The surface this nanobody covered on its target, a bacterial polymer-forming cytoskeletal protein, had two parts: a set of strands mixing oily and polar side chains, and a helix near the end of the chain. All structures and binding outcomes here came from computer prediction, not laboratory measurement.

Target sequence: MADKRADGDIIAFLGRGTEFDGKLIIKGSIRIDGEFKGEILGSGTLIIGEGANVEADIAVDNLLIFGGVKGNCHIGERVEICSTGKLVGNLKTPAFIVQEGATFDGDCQMGSKTARESLEEG

Starting nanobody: QVQLQESGGGLVEAGGSLRLSCLGSGLITSYIIVGWFRQAPGKEREFVASIEIYTGITNYADSVKGRFTISRDNAKNTVYLQMSSLKPEDTAVYYCAGKRVGKRSVWGQGTQVTVSS

Residues are numbered sequentially along each chain, without an antibody scheme. The binder's three loops, CDR1 to CDR3, reached the strands and also joined its framework in meeting the helix. Each step made replacements in the best design so far.

## Step 1: Positions 52 and 99

In this binder, changing glutamate 52 to valine and lysine 99 to arginine sharply reduced predicted binding. Glu52 had grazed target Ala115, while Lys99 sat near the target's positive Lys92. Arginine preserved that charge mismatch, but with no reliable pose for the variant, the cause of the drop was unclear.

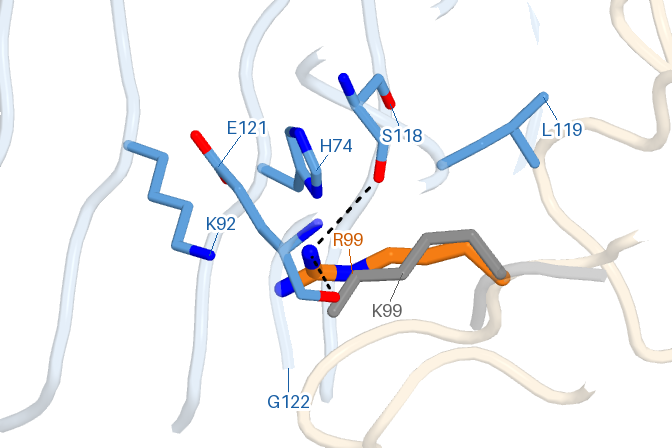
Lysine 99 to arginine (old side chain gray, new orange), with target residues in blue, including His74, Lys92 and Ser118. Each close-up shows one of several predicted models, with close polar atoms joined by dashes; the text counts only contacts that most of the models share.

## Step 2: Positions 29, 54 and 101

Basically, threonine 29 to tyrosine, tyrosine 54 to lysine and valine 101 to tyrosine pushed modelled binding far downward, leaving the binder's placement uncertain. Its Tyr54 had rested on target Ile25, Leu41 and Gly42, a nonpolar patch probably ill suited to lysine, though either new tyrosine could also have hurt.

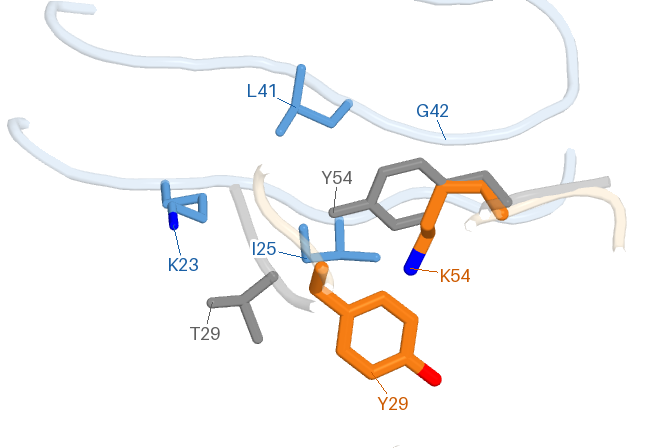
Tyrosine 54 to lysine and threonine 29 to tyrosine, laid onto the earlier pose beside target Lys23, Ile25, Leu41 and Gly42.

## Step 3: Positions 101 and 102

Valine 101 to lysine and glycine 102 to leucine were evaluated together, and the computed verdict was strongly unfavorable. Val101 had nestled against target Asp57, Asn72 and His74, with Gly102 skimming that same asparagine. No dependable pose emerged, perhaps because this part of CDR3 lacked room for larger residues.

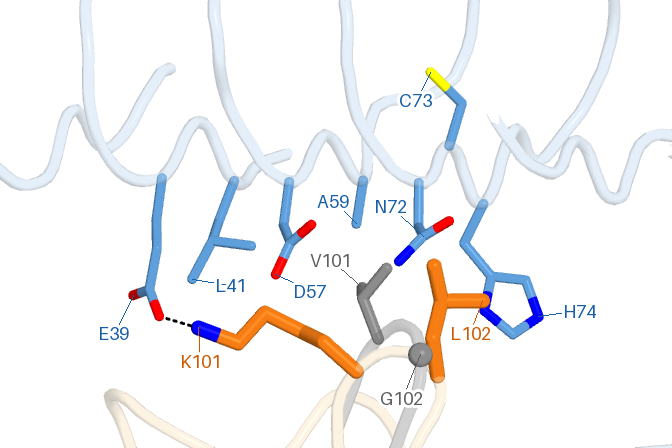
Valine 101 to lysine and glycine 102 to leucine, with target Asp57, Asn72 and His74.

## Step 4: Positions 29 and 50

In terms of predicted binding, threonine 29 to glutamate and serine 50 to methionine made the binder far inferior to the best design so far. Thr29 had formed a backbone hydrogen bond with target Lys23, and Ser50 had brushed target Ala115 and Leu119. Methionine may have crowded the helix, but the complex was too uncertain to tell.

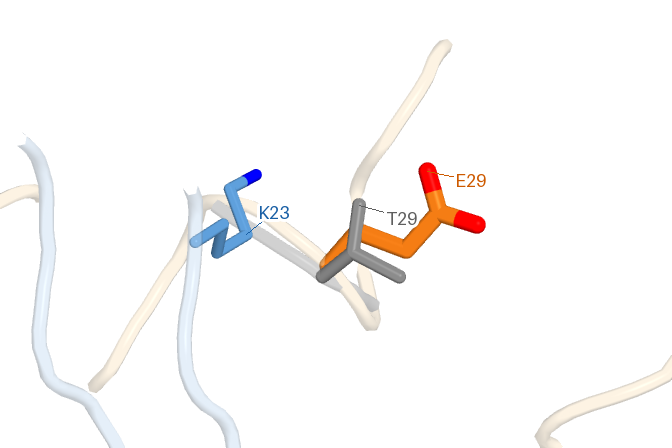
Threonine 29 to glutamate, with target Lys23.

## Step 5: Positions 32 and 35

With isoleucine 32 to tyrosine and glycine 35 to asparagine, expected binding trailed far behind that of the starting design, which remained the best so far. Ile32 had leaned on target His74, and Gly35 lay just within reach of target Leu119. Added bulk in CDR1 could explain why no convincing pose appeared.

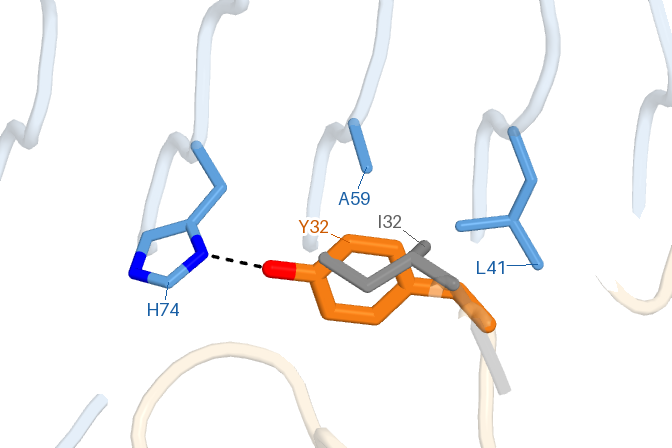
Isoleucine 32 to tyrosine, with target Leu41, Ala59 and His74.

## Step 6: Positions 50 and 54

In this binder, serine 50 to threonine and tyrosine 54 to phenylalanine boosted predicted binding, and both were kept. With its extra methyl group, Thr50 settled against target Ala115. Phe54 held the same target patch of Ile25, Leu41 and Gly42 without tyrosine's polar hydroxyl, and binder Val101 gained contact with target Ala59. Either CDR2 replacement could have improved the nonpolar fit.

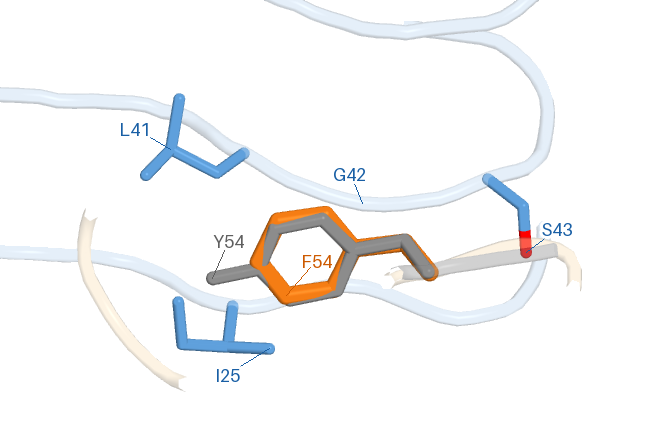
Tyrosine 54 to phenylalanine, with target Ile25, Leu41, Gly42 and Ser43.

## Step 7: Positions 57 and 105

Isoleucine 57 to threonine and serine 105 to threonine pushed computed binding basically nowhere, so neither was retained. Binder position 57 made no lasting contact either way. Thr105 kept serine's hydrogen bond to the backbone of target Leu119 and added packing and a backbone hydrogen bond with target Gly122, to no evident benefit.

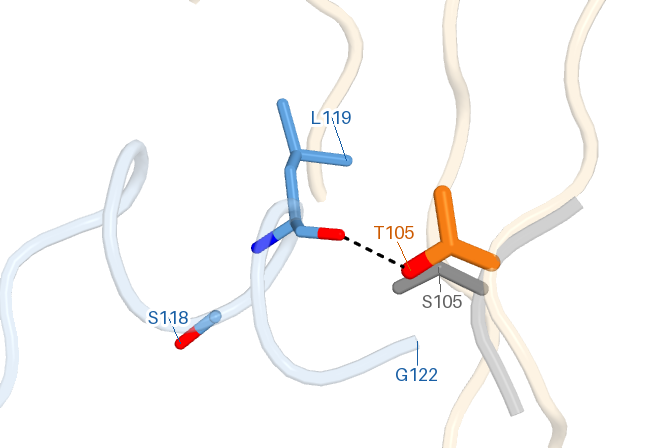
Serine 105 to threonine, with target Ser118, Leu119 and Gly122.

## Step 8: Positions 32, 101 and 105

Isoleucine 32 to arginine, valine 101 to isoleucine and serine 105 to alanine were assessed, and the prediction was strongly unfavorable, with no trustworthy pose. Ile32 and Val101 had shared target Ala59 and His74, so enlarging both may have overfilled that spot. Alanine also lacked the hydroxyl for bonding to the backbone of target Leu119.

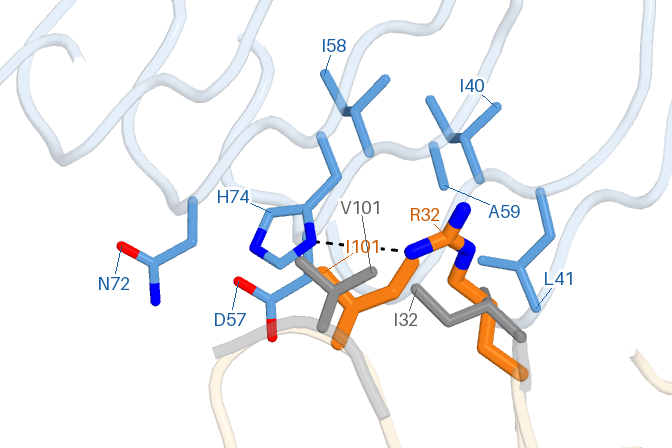
Valine 101 to isoleucine and isoleucine 32 to arginine, with target Asp57, Ala59, Asn72 and His74.

## Step 9: Positions 57, 58 and 99

In terms of modelled binding, isoleucine 57 to threonine, threonine 58 to methionine and lysine 99 to leucine made the binder superior to the best design so far. All three were carried forward. Leu99 packed against target Ser118 and removed the like charge near target Lys92, a plausible source of the gain. Binder positions 57 and 58 still made no steady contact but may have helped indirectly. Elsewhere, binder Glu52 and Ser105 gained packing against target Ala115 and Gly122, respectively.

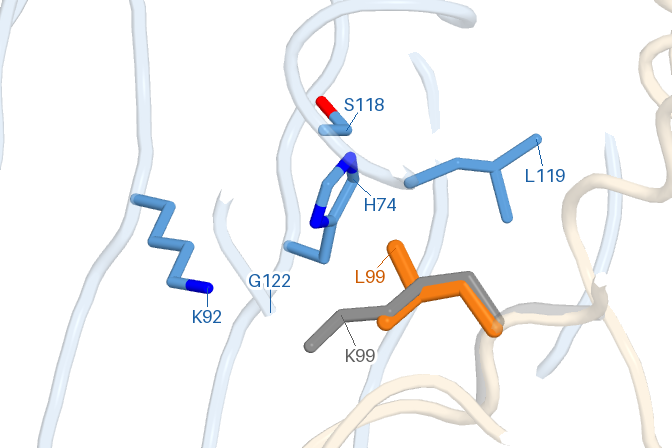
Lysine 99 to leucine, with target His74, Lys92 and Ser118.

## Step 10: Positions 28 and 105

With isoleucine 28 to leucine and serine 105 to threonine, predicted binding surpassed that of the best design so far, and both stayed. Binder residue 28 had no consistent contact before or after. Thr105 preserved the hydrogen bonds to target Leu119 and Gly122 while shifting its packing from the glycine to the leucine. Since it had been part of a neutral pair in step 7, these contacts did not fully explain the gain.

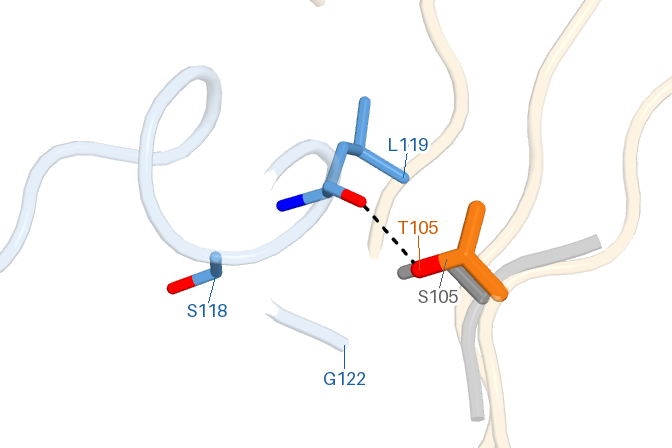
Serine 105 to threonine, beside target Ser118, Leu119 and Gly122.

## Step 11: Positions 29 and 99

In this binder, threonine 29 to serine and leucine 99 to lysine reduced expected binding. Ser29 kept the backbone bond to target Lys23 but, lacking a methyl, lost threonine's contact with target Ile25. Lys99 gave up target Ser118 and returned a positive charge near target Lys92. Its new hydrogen bond to the backbone of target Gly122 apparently could not compensate.

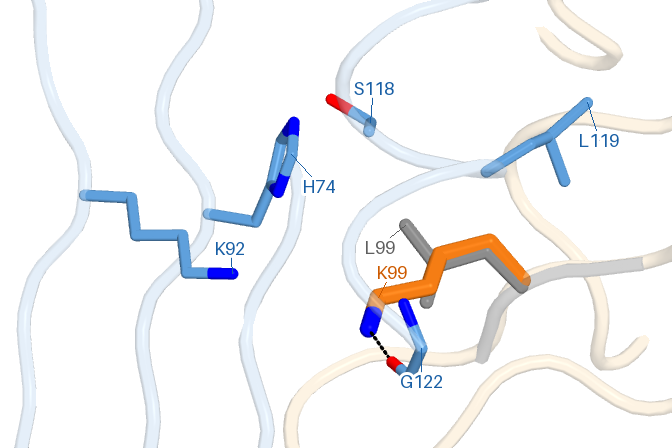
Leucine 99 to lysine, with target Lys92, Ser118 and Gly122.

## Step 12: Positions 30, 54 and 98

Serine 30 to isoleucine, phenylalanine 54 to methionine and glycine 98 to methionine pushed computed binding steeply downward. Ile30 traded a hydrogen bond to target Lys23 for packing, Met54 lost target Ile25, and Met98 only grazed target Leu119, as glycine had. Binder Thr29 also lost its bond to target Lys23, and binder Glu52 its packing against target Ala115, suggesting a broadly loosened interface.

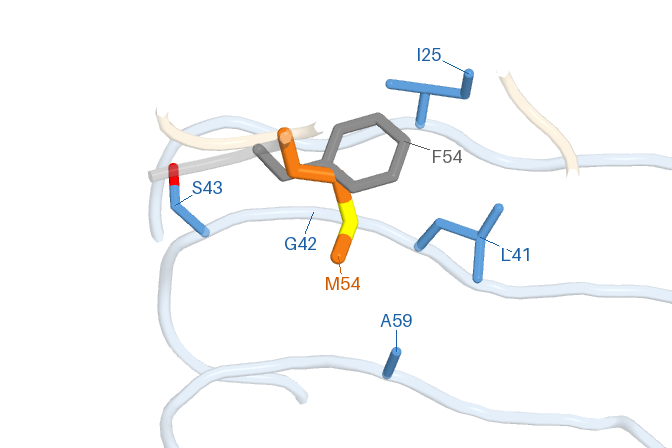
Phenylalanine 54 to methionine, with target Ile25, Leu41 and Gly42.

## Step 13: Positions 54, 98 and 104

Phenylalanine 54 to tyrosine, glycine 98 to leucine and arginine 104 to glutamine were evaluated, and the predicted effect was unfavorable. Tyr54 kept the ring's contacts, Leu98 scarcely reached target Leu119, and Gln104 rested more fully on target Gly122. Binder Thr29 again lost its bond to target Lys23. Both this step and the previous one enlarged binder Gly98, which may have disturbed CDR1, although both also replaced its Phe54.

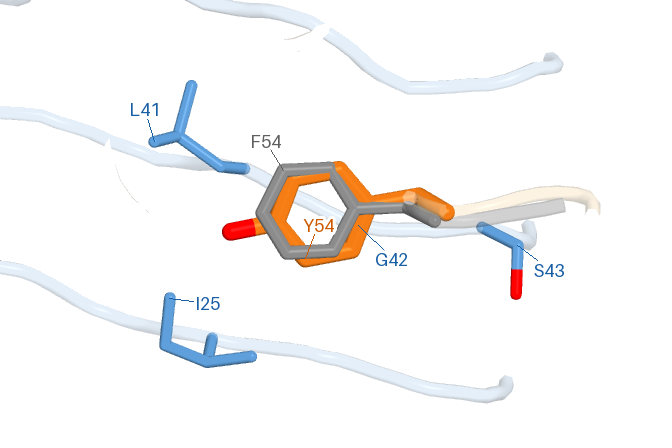
Phenylalanine 54 to tyrosine, with target Ile25, Leu41, Gly42 and Ser43.

## Step 14: Positions 30 and 99

For expected binding, serine 30 to tryptophan and leucine 99 to serine left the binder far inferior to the best design so far. Trp30 lay against target Lys23 and Glu39 without serine's hydrogen bond, though binder Thr29 gained one to that lysine. Ser99 lost the packing against target Ser118, hinting that merely being uncharged there was not enough.

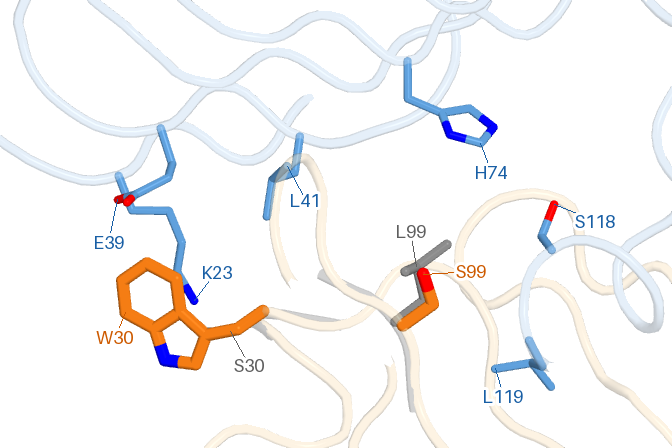
Serine 30 to tryptophan and leucine 99 to serine, with target Lys23, Glu39, Ser118 and Leu119.

## Step 15: Positions 54 and 99

With phenylalanine 54 to isoleucine and leucine 99 to glycine, modelled binding fell far behind the best design so far, and the binder could not be placed reliably. Phe54 had covered target Ile25, Leu41 and Gly42, and Leu99 had met target Ser118, so the hold on both strands and helix may have suffered.

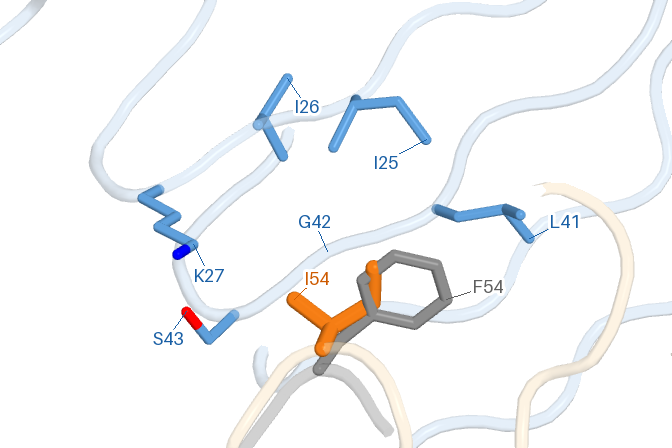
Phenylalanine 54 to isoleucine, with target Ile25, Leu41 and Gly42.

## Step 16: Positions 29, 100 and 104

In this binder, threonine 29 to aspartate, arginine 100 to serine and arginine 104 to tyrosine greatly reduced predicted binding. Asp29 kept the backbone bond to target Lys23 but lost the oily target Ile25. Binder position 100 had no stable contact either way, and Tyr104 gained packing against target Gly122. The contacts alone did not account for so large a drop.

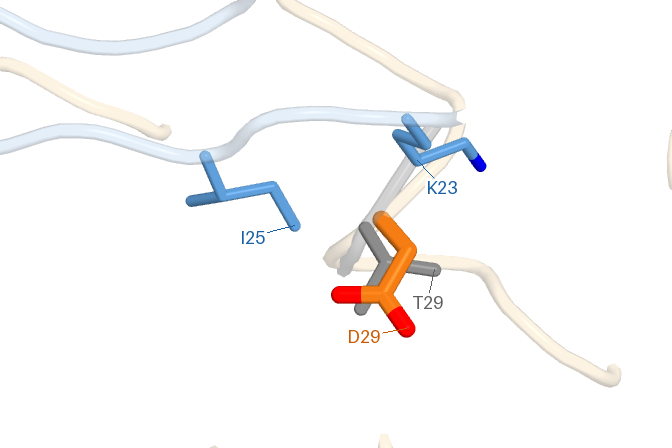
Threonine 29 to aspartate, with target Lys23 and Ile25.

## The resulting design

The best design overall came from step 10 and was predicted to bind far better than the start. Its new residues were Leu28, Thr50, Phe54, Thr57, Met58, Leu99 and Thr105.

Final sequence: QVQLQESGGGLVEAGGSLRLSCLGSGLLTSYIIVGWFRQAPGKEREFVATIEIFTGTMNYADSVKGRFTISRDNAKNTVYLQMSSLKPEDTAVYYCAGLRVGKRTVWGQGTQVTVSS

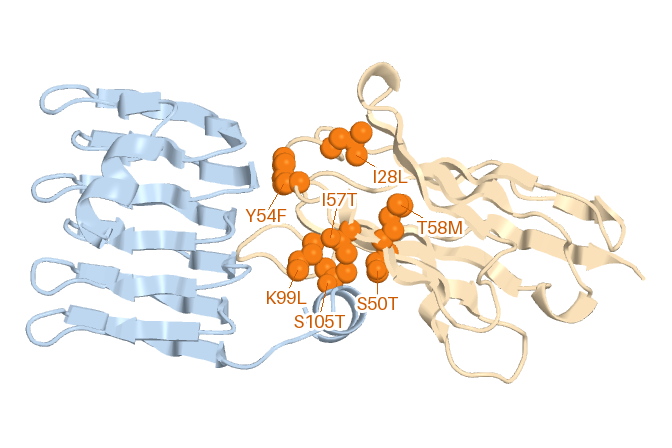
The final complex, with the target pale blue, the binder pale orange and side chains that differ from the start as orange spheres.

## What the target wanted

Because replacements always came in groups, each single-position preference was an inference. On the strands, the predictions favored small hydroxyl-bearing residues, binder Thr29 and Ser30, beside target Lys23, and a nonpolar ring, binder Phe54, over target Ile25, Leu41 and Gly42. The binder's branched Ile32 and Val101 suited target Ala59 and His74.

Along the helix, they favored compact Thr50 against target Ala115, uncharged Leu99 against target Ser118, and Thr105 hydrogen bonding to the backbone of target Leu119 and Gly122. Binder Ile33, Phe37 and Phe47 also supported the helix but were never varied.

The predictions argued against a positive charge near target Lys92, losing the ring at binder position 54, and extra bulk at binder positions 30, 32, 98 and 101.